# Reading a minibinder's interface with a DUF1934 protein

The target, a DUF1934 domain-containing protein from Bacillaceae: MSHIKSVTIQLNTTISNGEAEETYELLTFGTLQNKNGTWYLRYDEVHNDMENVHTILKWAPEEVYIMRTGKMKMRQRFIKDLMTVGTYESPYGVMQMLTTTKSMDHTYNEGAKEGNMLLTYDLNMNGNDIGRYKMEIHYKEEAK

The starting design, a 64-residue minibinder: MPYSRHRRLTPGEPSPFDLEIVREQFEEVKRRFPGITDEDALLMLGLILGWELVADYMEAERRR

A model of the two together, with the target as the first chain:
Amino acid sequence: MSHIKSVTIQLNTTISNGEAEETYELLTFGTLQNKNGTWYLRYDEVHNDMENVHTILKWAPEEVYIMRTGKMKMRQRFIKDLMTVGTYESPYGVMQMLTTTKSMDHTYNEGAKEGNMLLTYDLNMNGNDIGRYKMEIHYKEEAK
Amino acid sequence: MPYSRHRRLTPGEPSPFDLEIVREQFEEVKRRFPGITDEDALLMLGLILGWELVADYMEAERRR
């Protein structure tokens, strides 16, 4: 059975749209698990006392999923160089968005007990190109 | 205890172009989902576009 490890997480998201470039930071805690070569990173997002959101990032060798659950449910699939359809489910209905993945990289440093996941994609919503997203996730095992 | 902290790392005020993108998508979400509350529409956009981007939009709207 693969072990589940407690980690600290720093997620930097850079959003670029030709007119502006903004970088946002999320610092949180979660868990990391490697199961048969697939990595599962799980964390909660709490933003200014707004809705609590569960995030699962599933990182497989040839595809990545981001799944978010709370009052609303979101699923995005990433496959390098491909456009995929993500879904957003809510009590009001389902919305779809288009994700075109540019790069996906994951490195794990066993000696340092830390790793880095990099995901770059273009987002289209309602027929509009929103921008390029670069998600950079640094996770580090917590000391016991 | 787990705790999440969000912040914008880019110096200065949020770009007017980014805020306009949020505004445009906010109006489109409300058109697509009749009966959605403003709060739920902004929650949806936060999950899709990014929490801090939508938070910047909400703060800018509050100041008007």

The site lies mostly on the target's β-strands. The binder's N-terminal loop runs alongside target residues E22 to L27, pairing backbone to backbone. Its three helices cover a neighboring surface, where target Y88, M95, M97, M125 and I130 provide nonpolar contacts and R68 and K71 bring positive charge.

All structures and binding outcomes here are computational predictions, and none has been measured. Each candidate is built on the running best, initially the starting design, and compared with it.

## The helices against the target's strands

The first candidate carries E52G, and its predicted affinity is far higher than the starting design's. In helix 3, E52 rests against target Y24, which glycine only grazes. Next door, binder L53 gains contact with target I15, so removing a charged side chain may let the helix settle more comfortably. E52G is carried forward.

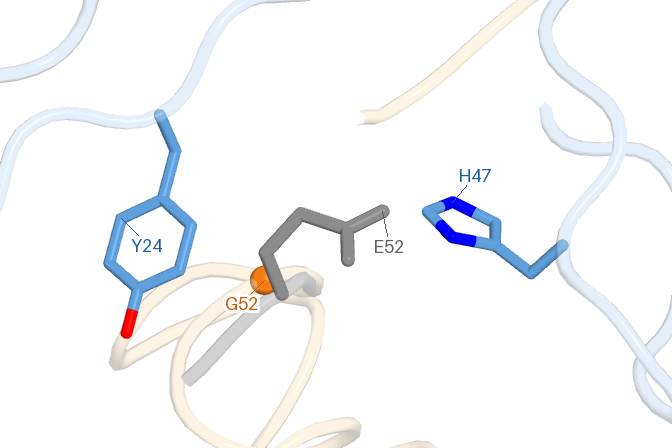
E52G beside target Y24 and H47, with the old side chain in gray, the new residue in orange and the target's residues in blue. Here and below, any dashes link polar atoms that lie close in one sampled model; the discussion ignores those that don't recur across predictions.

With D18L and L45R together, modelled binding falls far short of the running best. Binder D18 hydrogen-bonds to target N17, and L45 lies against target M125. The variant cannot be placed reliably, so its contacts are unknown. Burying arginine beside methionine is a plausible cost, though this pair alone cannot assign blame.

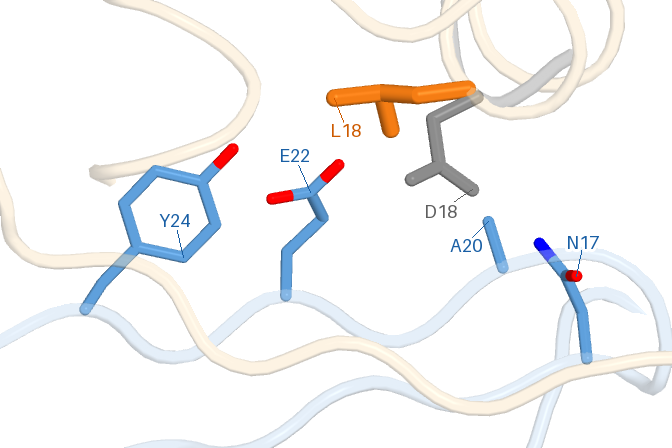
D18L, with the variant overlaid on the earlier pose, near target N17, A20, E22 and Y24.

In silico, D40P sends affinity sharply down. The aspartate in helix 2 forms a salt bridge with target K71, touches M72 and hydrogen-bonds to Y92. The proline variant has no dependable pose. Proline lacks both a polar side chain and a backbone NH, so it may forfeit the bond to Y92, distort the helix, or both.

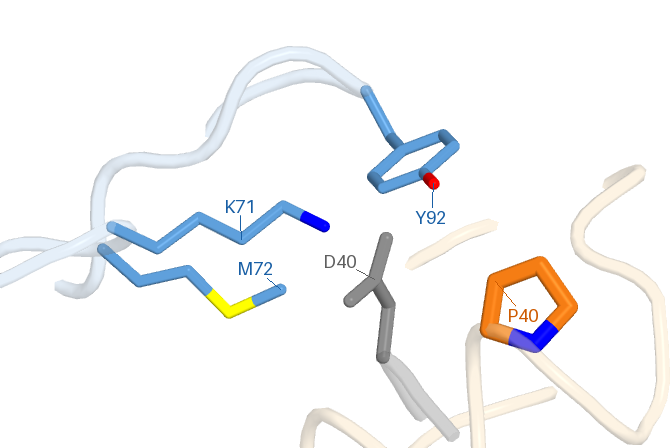
D40P, superimposed on the earlier pose, with target K71, M72 and Y92.

## The N-terminal loop and the nonpolar center

For S4T with L53W, the prediction is much weaker binding. Binder position 4 trades its contact with target E45 for glancing ones nearby. The tryptophan keeps leucine's partners, target I15 and Y24, and adds I130, but binder T10 loses its hydrogen bonds to target E22 and T23. Either substitution could be unsettling the loop.

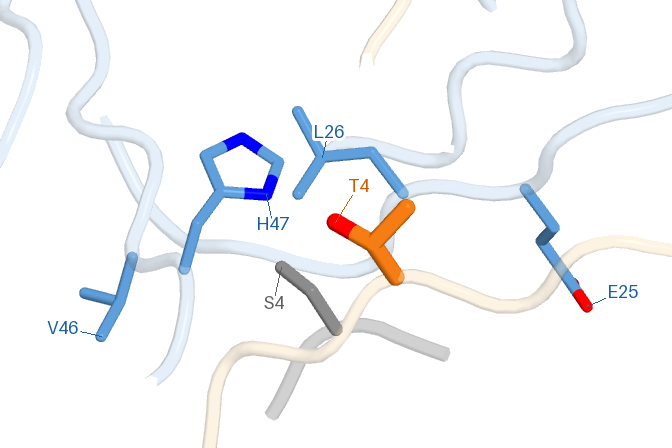
S4T, with the old binder overlaid on the new pose, near target E25, L26, V46 and H47.

Given M44F, the binder is expected to engage the target far less readily. M44 sits in helix 2 against target Y88 and M95. Phenylalanine keeps both and reaches M72, but the backbone hydrogen bond to Y88 disappears. A rigid ring probably fits this spot less well than a flexible methionine.

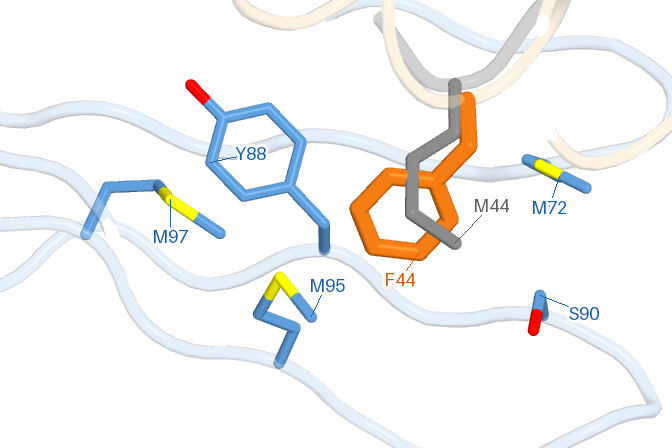
M44F among target M72, Y88, S90, M95 and M97.

The R8A candidate is predicted to bind far less strongly than the running best. R8 forms a salt bridge with target E22 and leans on Y24, whereas alanine holds no lasting contact. Binder R5 also loses its backbone pairing with target L27, and H6 leaves target L26, suggesting that the arginine anchors the loop around it.

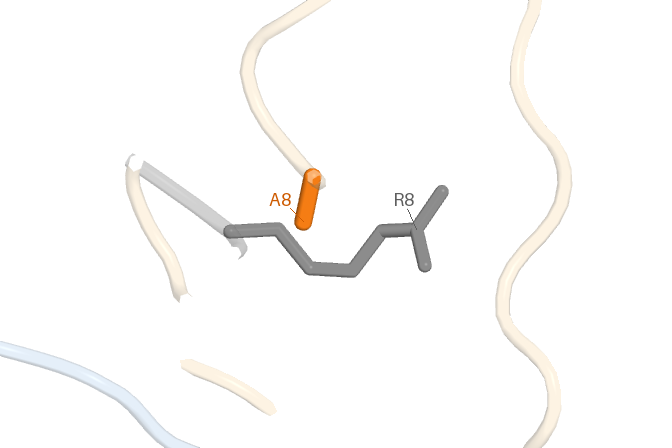
R8A, with the old binder overlaid on the new pose and no target residue near enough to draw.

With S4T alone, computed affinity is lower than the running best's. Threonine keeps the contact with target E45 and adds a hydrogen bond to T28, yet binder T10 again lets go of target E22 and T23. A local gain seems to cost more farther along the loop. The earlier pairing with L53W fares worse still, which suggests the tryptophan carries its own penalty.

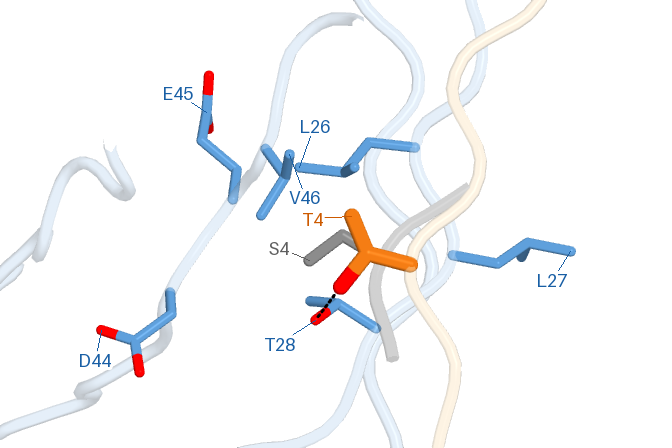
S4T with target L26, L27, T28, D44, E45 and V46.

## Along helix 1

Combining R32V and G35Q gives modelled binding that parallels the running best. Valine preserves arginine's contact with target M95 but cannot keep its hydrogen bond to N126. That target asparagine also loses its bond to binder Q25 and gains one from E28, perhaps in compensation. Loop position 35 only brushes target Y92 either way. Neither substitution is kept.

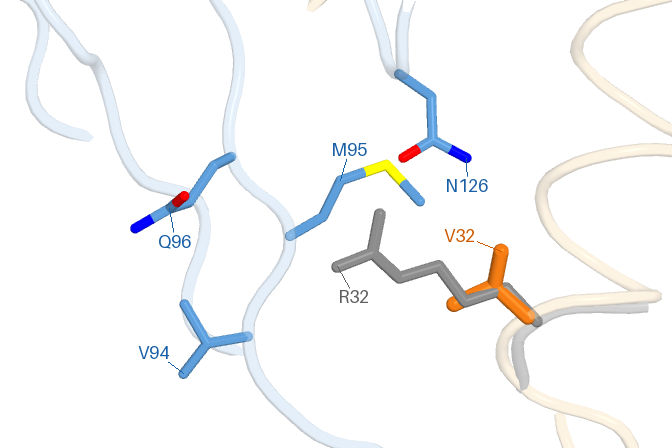
R32V near target V94, M95, Q96 and N126.

For Q25F with E28D, affinity declines in silico. Phenylalanine retains contact with target I130 and adds M125, but gives up the hydrogen bond to N126, which the shorter D28 no longer reaches either. Binder L45 and L49 both lose target M125. The ring may displace those leucines, or releasing N126 may be the cost; the two cannot be separated here.

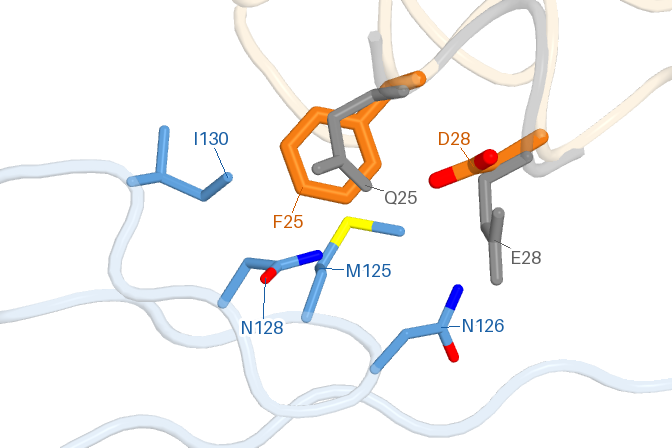
Q25F and E28D beside target M125, N126, N128 and I130.

For D18L alone, the prediction is improved binding. Aspartate hydrogen-bonds to target N17 but sits close to the negative charge of target E22. Leucine instead nestles against A20 and E22, and relief from repulsion plausibly outweighs the lost bond. This also points to L45R as the likely problem in the earlier pair. D18L joins E52G in the running best.

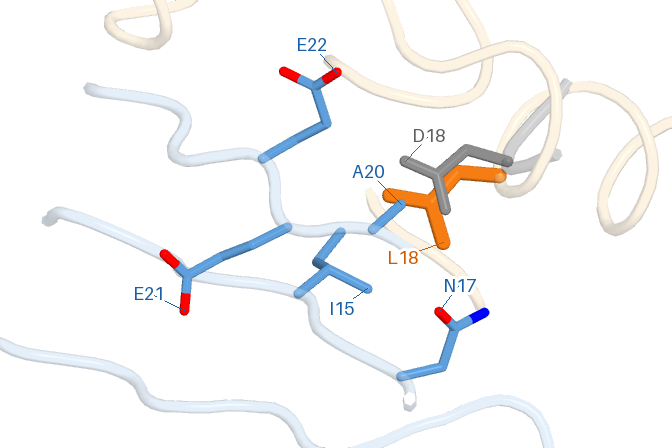
D18L with target I15, N17, A20, E21 and E22.

## Helix 2 and the interface rim

With F17R and L47D, the binder is expected to bind more readily. In helix 1, position 17 goes from resting on target E19 to skimming that loop. In helix 2, aspartate gives up leucine's contact with target V53, keeps the backbone hydrogen bond to R68, and now lies against that arginine while hydrogen-bonding to Y88. A polar residue may suit these neighbors, although neither substitution is tested alone. Both are carried forward.

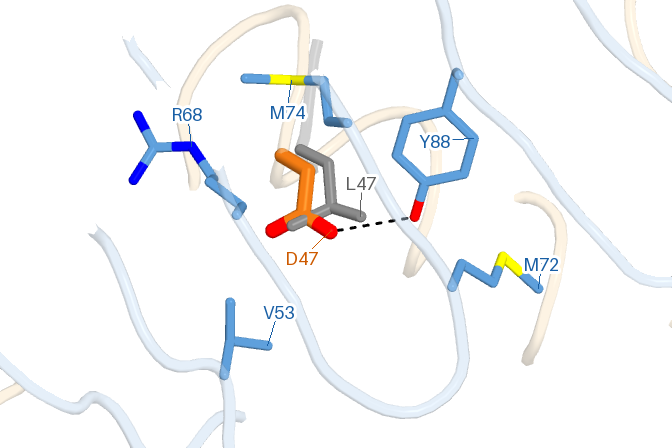
L47D among target V53, R68, M72, M74 and Y88.

The D47S candidate is predicted to bind about as strongly as this running best. Serine keeps the backbone bond to target R68 and still touches Y88, without hydrogen-bonding to it. Apparently neither that side-chain bond nor the negative charge is essential. D47 stays.

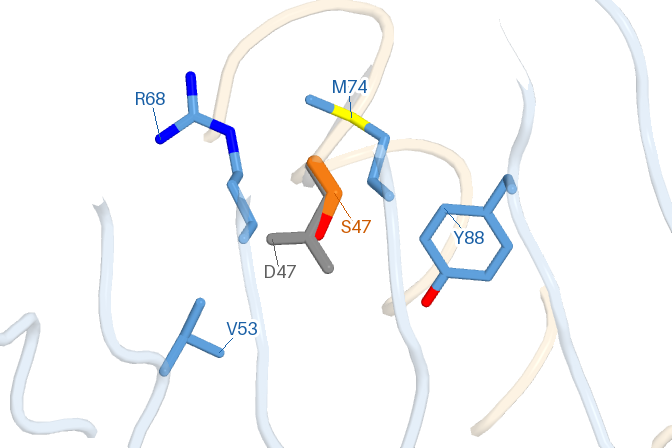
D47S near target V53, R68, M74 and Y88.

With M1F and L43N, computed affinity is essentially the same. Binder position 1 loses a faint contact with target F29. Position 43 withdraws from target K71 and M72, only grazing M50 and Y88, and binder D47 loses its hydrogen bond to Y88. These contacts appear dispensable, and the pair is set aside.

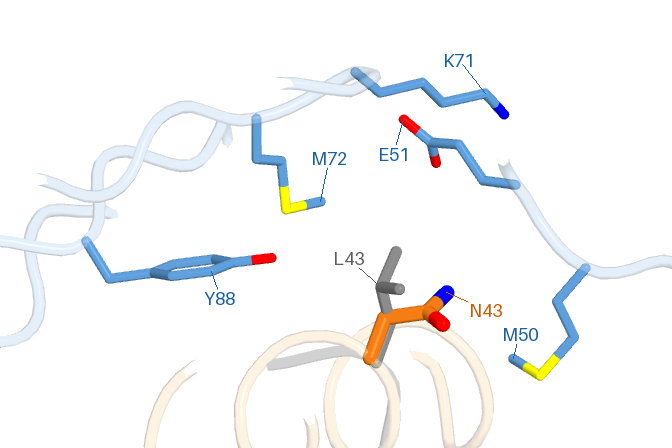
L43N with target M50, E51, K71, M72 and Y88.

The P2L candidate matches the running best in modelled binding. Proline hardly reaches target F29, while leucine meets N48 and neighboring binder Y3 pairs with the backbone of target H47. Meanwhile, binder E39 loses target M50, and L43 loses K71 and M72. Gains and losses may cancel, and P2 remains.

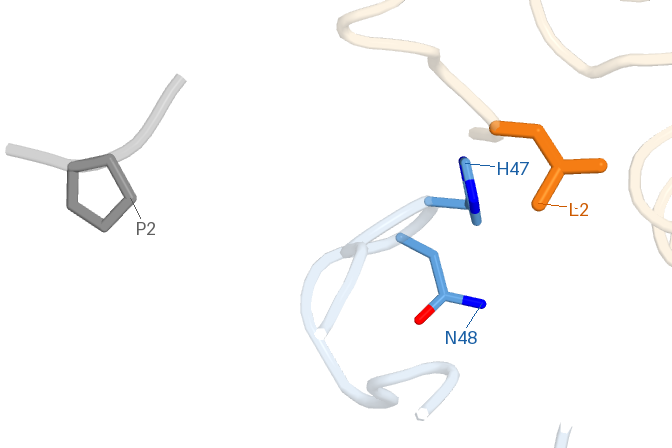
P2L, with the old binder overlaid on the new pose, beside target H47 and N48.

In silico, D40Q is on par with the running best. Glutamine loses the salt bridge to target K71 but preserves contact with M72 and the hydrogen bond to Y92. Set beside D40P, this suggests that the Y92 bond or a regular backbone matters more than charge. D40 is retained.

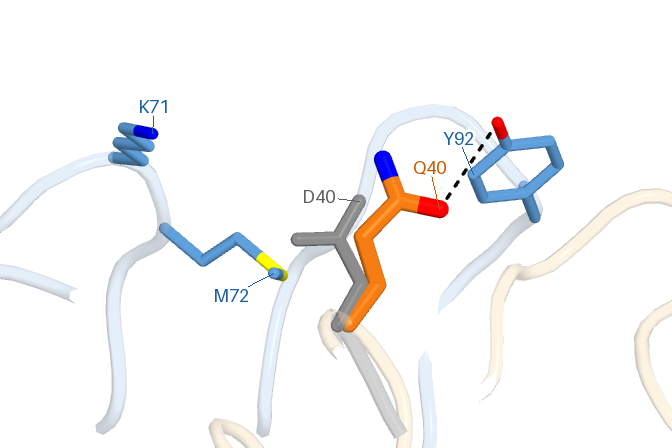
D40Q beside target K71, M72 and Y92.

## Helix 3 and the target's H47 region

For W51P, the prediction is little change in binding. Tryptophan hydrogen-bonds to target H47 and contacts M50, while proline simply rests against H47. New interactions elsewhere may compensate, including a salt bridge from binder R5 to target D49 and a hydrogen bond from binder D47 to target H47. W51 stays.

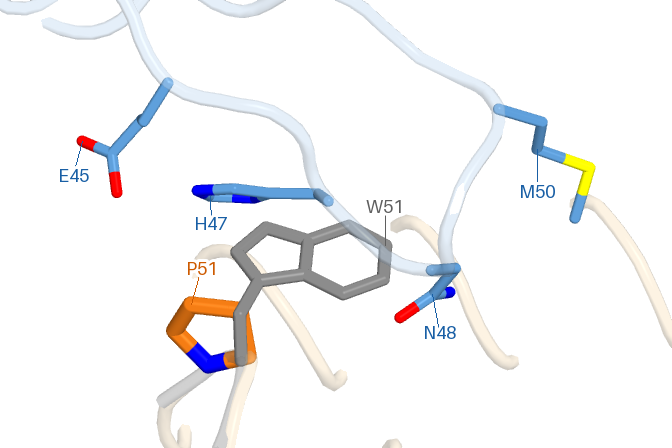
W51P near target E45, H47, N48 and M50.

Carrying M1N and M58R, the binder is expected to bind much as before. Neither methionine has a firm hold on the target. N1 finds no stable partner, and R58 in helix 3 only skims target N48. Both positions look peripheral, and neither substitution is adopted.

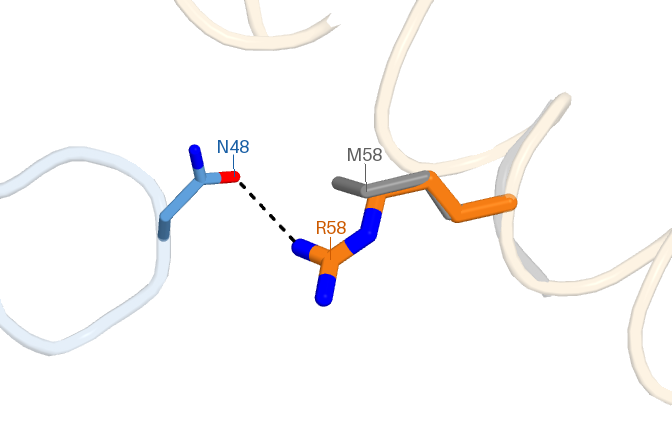
M58R beside target N48.

The candidate with H6Y and L43Q is predicted to bind about as strongly as the running best. In the binder's loop, tyrosine reproduces histidine's contact with target L26 and hydrogen bond to E45. Glutamine exchanges target K71 and M72 for a hydrogen bond to the backbone of E51. These look like even trades and are not kept.

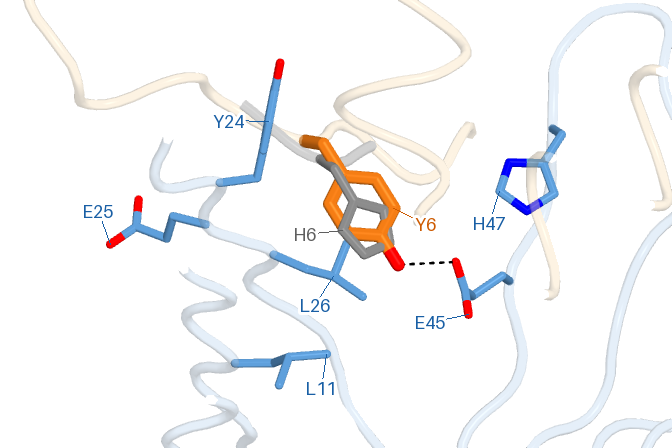
H6Y among target L11, Y24, E25, L26, E45 and H47.

## The methionine-rich patch

With I48T, computed affinity is about the same. In helix 2, threonine touches target Y88, M97 and M125 just as isoleucine does, although binder L45 slips off M125 and E39 off target M50. Their shared β-branched shape may preserve enough of the fit. I48 remains.

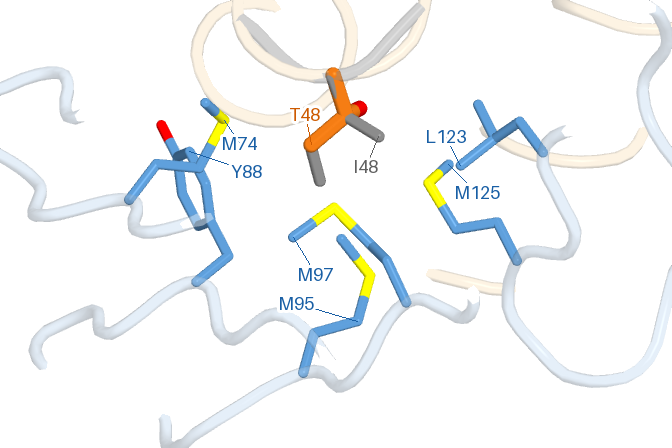
I48T with target M74, Y88, M95, M97, L123 and M125.

## What this target wants from a binder

The best design overall combines E52G, D18L, F17R and L47D, and its predicted binding is far better than the starting design's.

Its sequence: MPYSRHRRLTPGEPSPRLLEIVREQFEEVKRRFPGITDEDALLMLGDILGWGLVADYMEAERRR

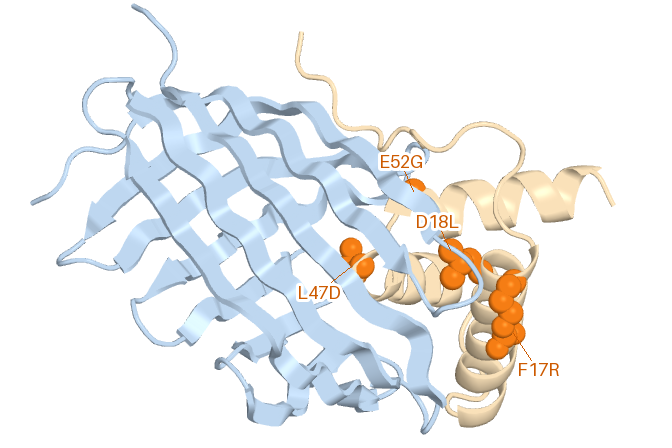
The final complex, with the target in pale blue, the binder in pale orange and side chains that differ from the start as orange spheres.

The predictions favor a loop held along the target's strand. Binder R7 and L9 supply backbone pairing, while R8 and T10 engage target E22. Arginine is preferred to alanine at position 8, and serine to threonine at 4. Near the same glutamate, position 18 does better with leucine than with a like-charged aspartate, and beside target Y24, position 52 does far better with glycine than with glutamate.

In the center, they favor flexible or aliphatic side chains: binder M44, L45, I48 and L49 over the target's Y88 and methionines, and L53 against I15 and Y24. Threonine is tolerated at 48. Phenylalanine at 44 is disfavored, and so, by inference from paired substitutions, are arginine at 45 and tryptophan at 53.

Around that center, the models favor polar partners. Binder position 40 accepts aspartate or glutamine bonded to target Y92, but not proline. Position 47 accepts aspartate or serine, though credit for the gain over leucine cannot be separated from F17R. Q25 and E28 are best left beside target N126. Positions 1, 2, 6, 32, 35, 43, 51 and 58 tolerate the substitutions tried, with no predicted gain.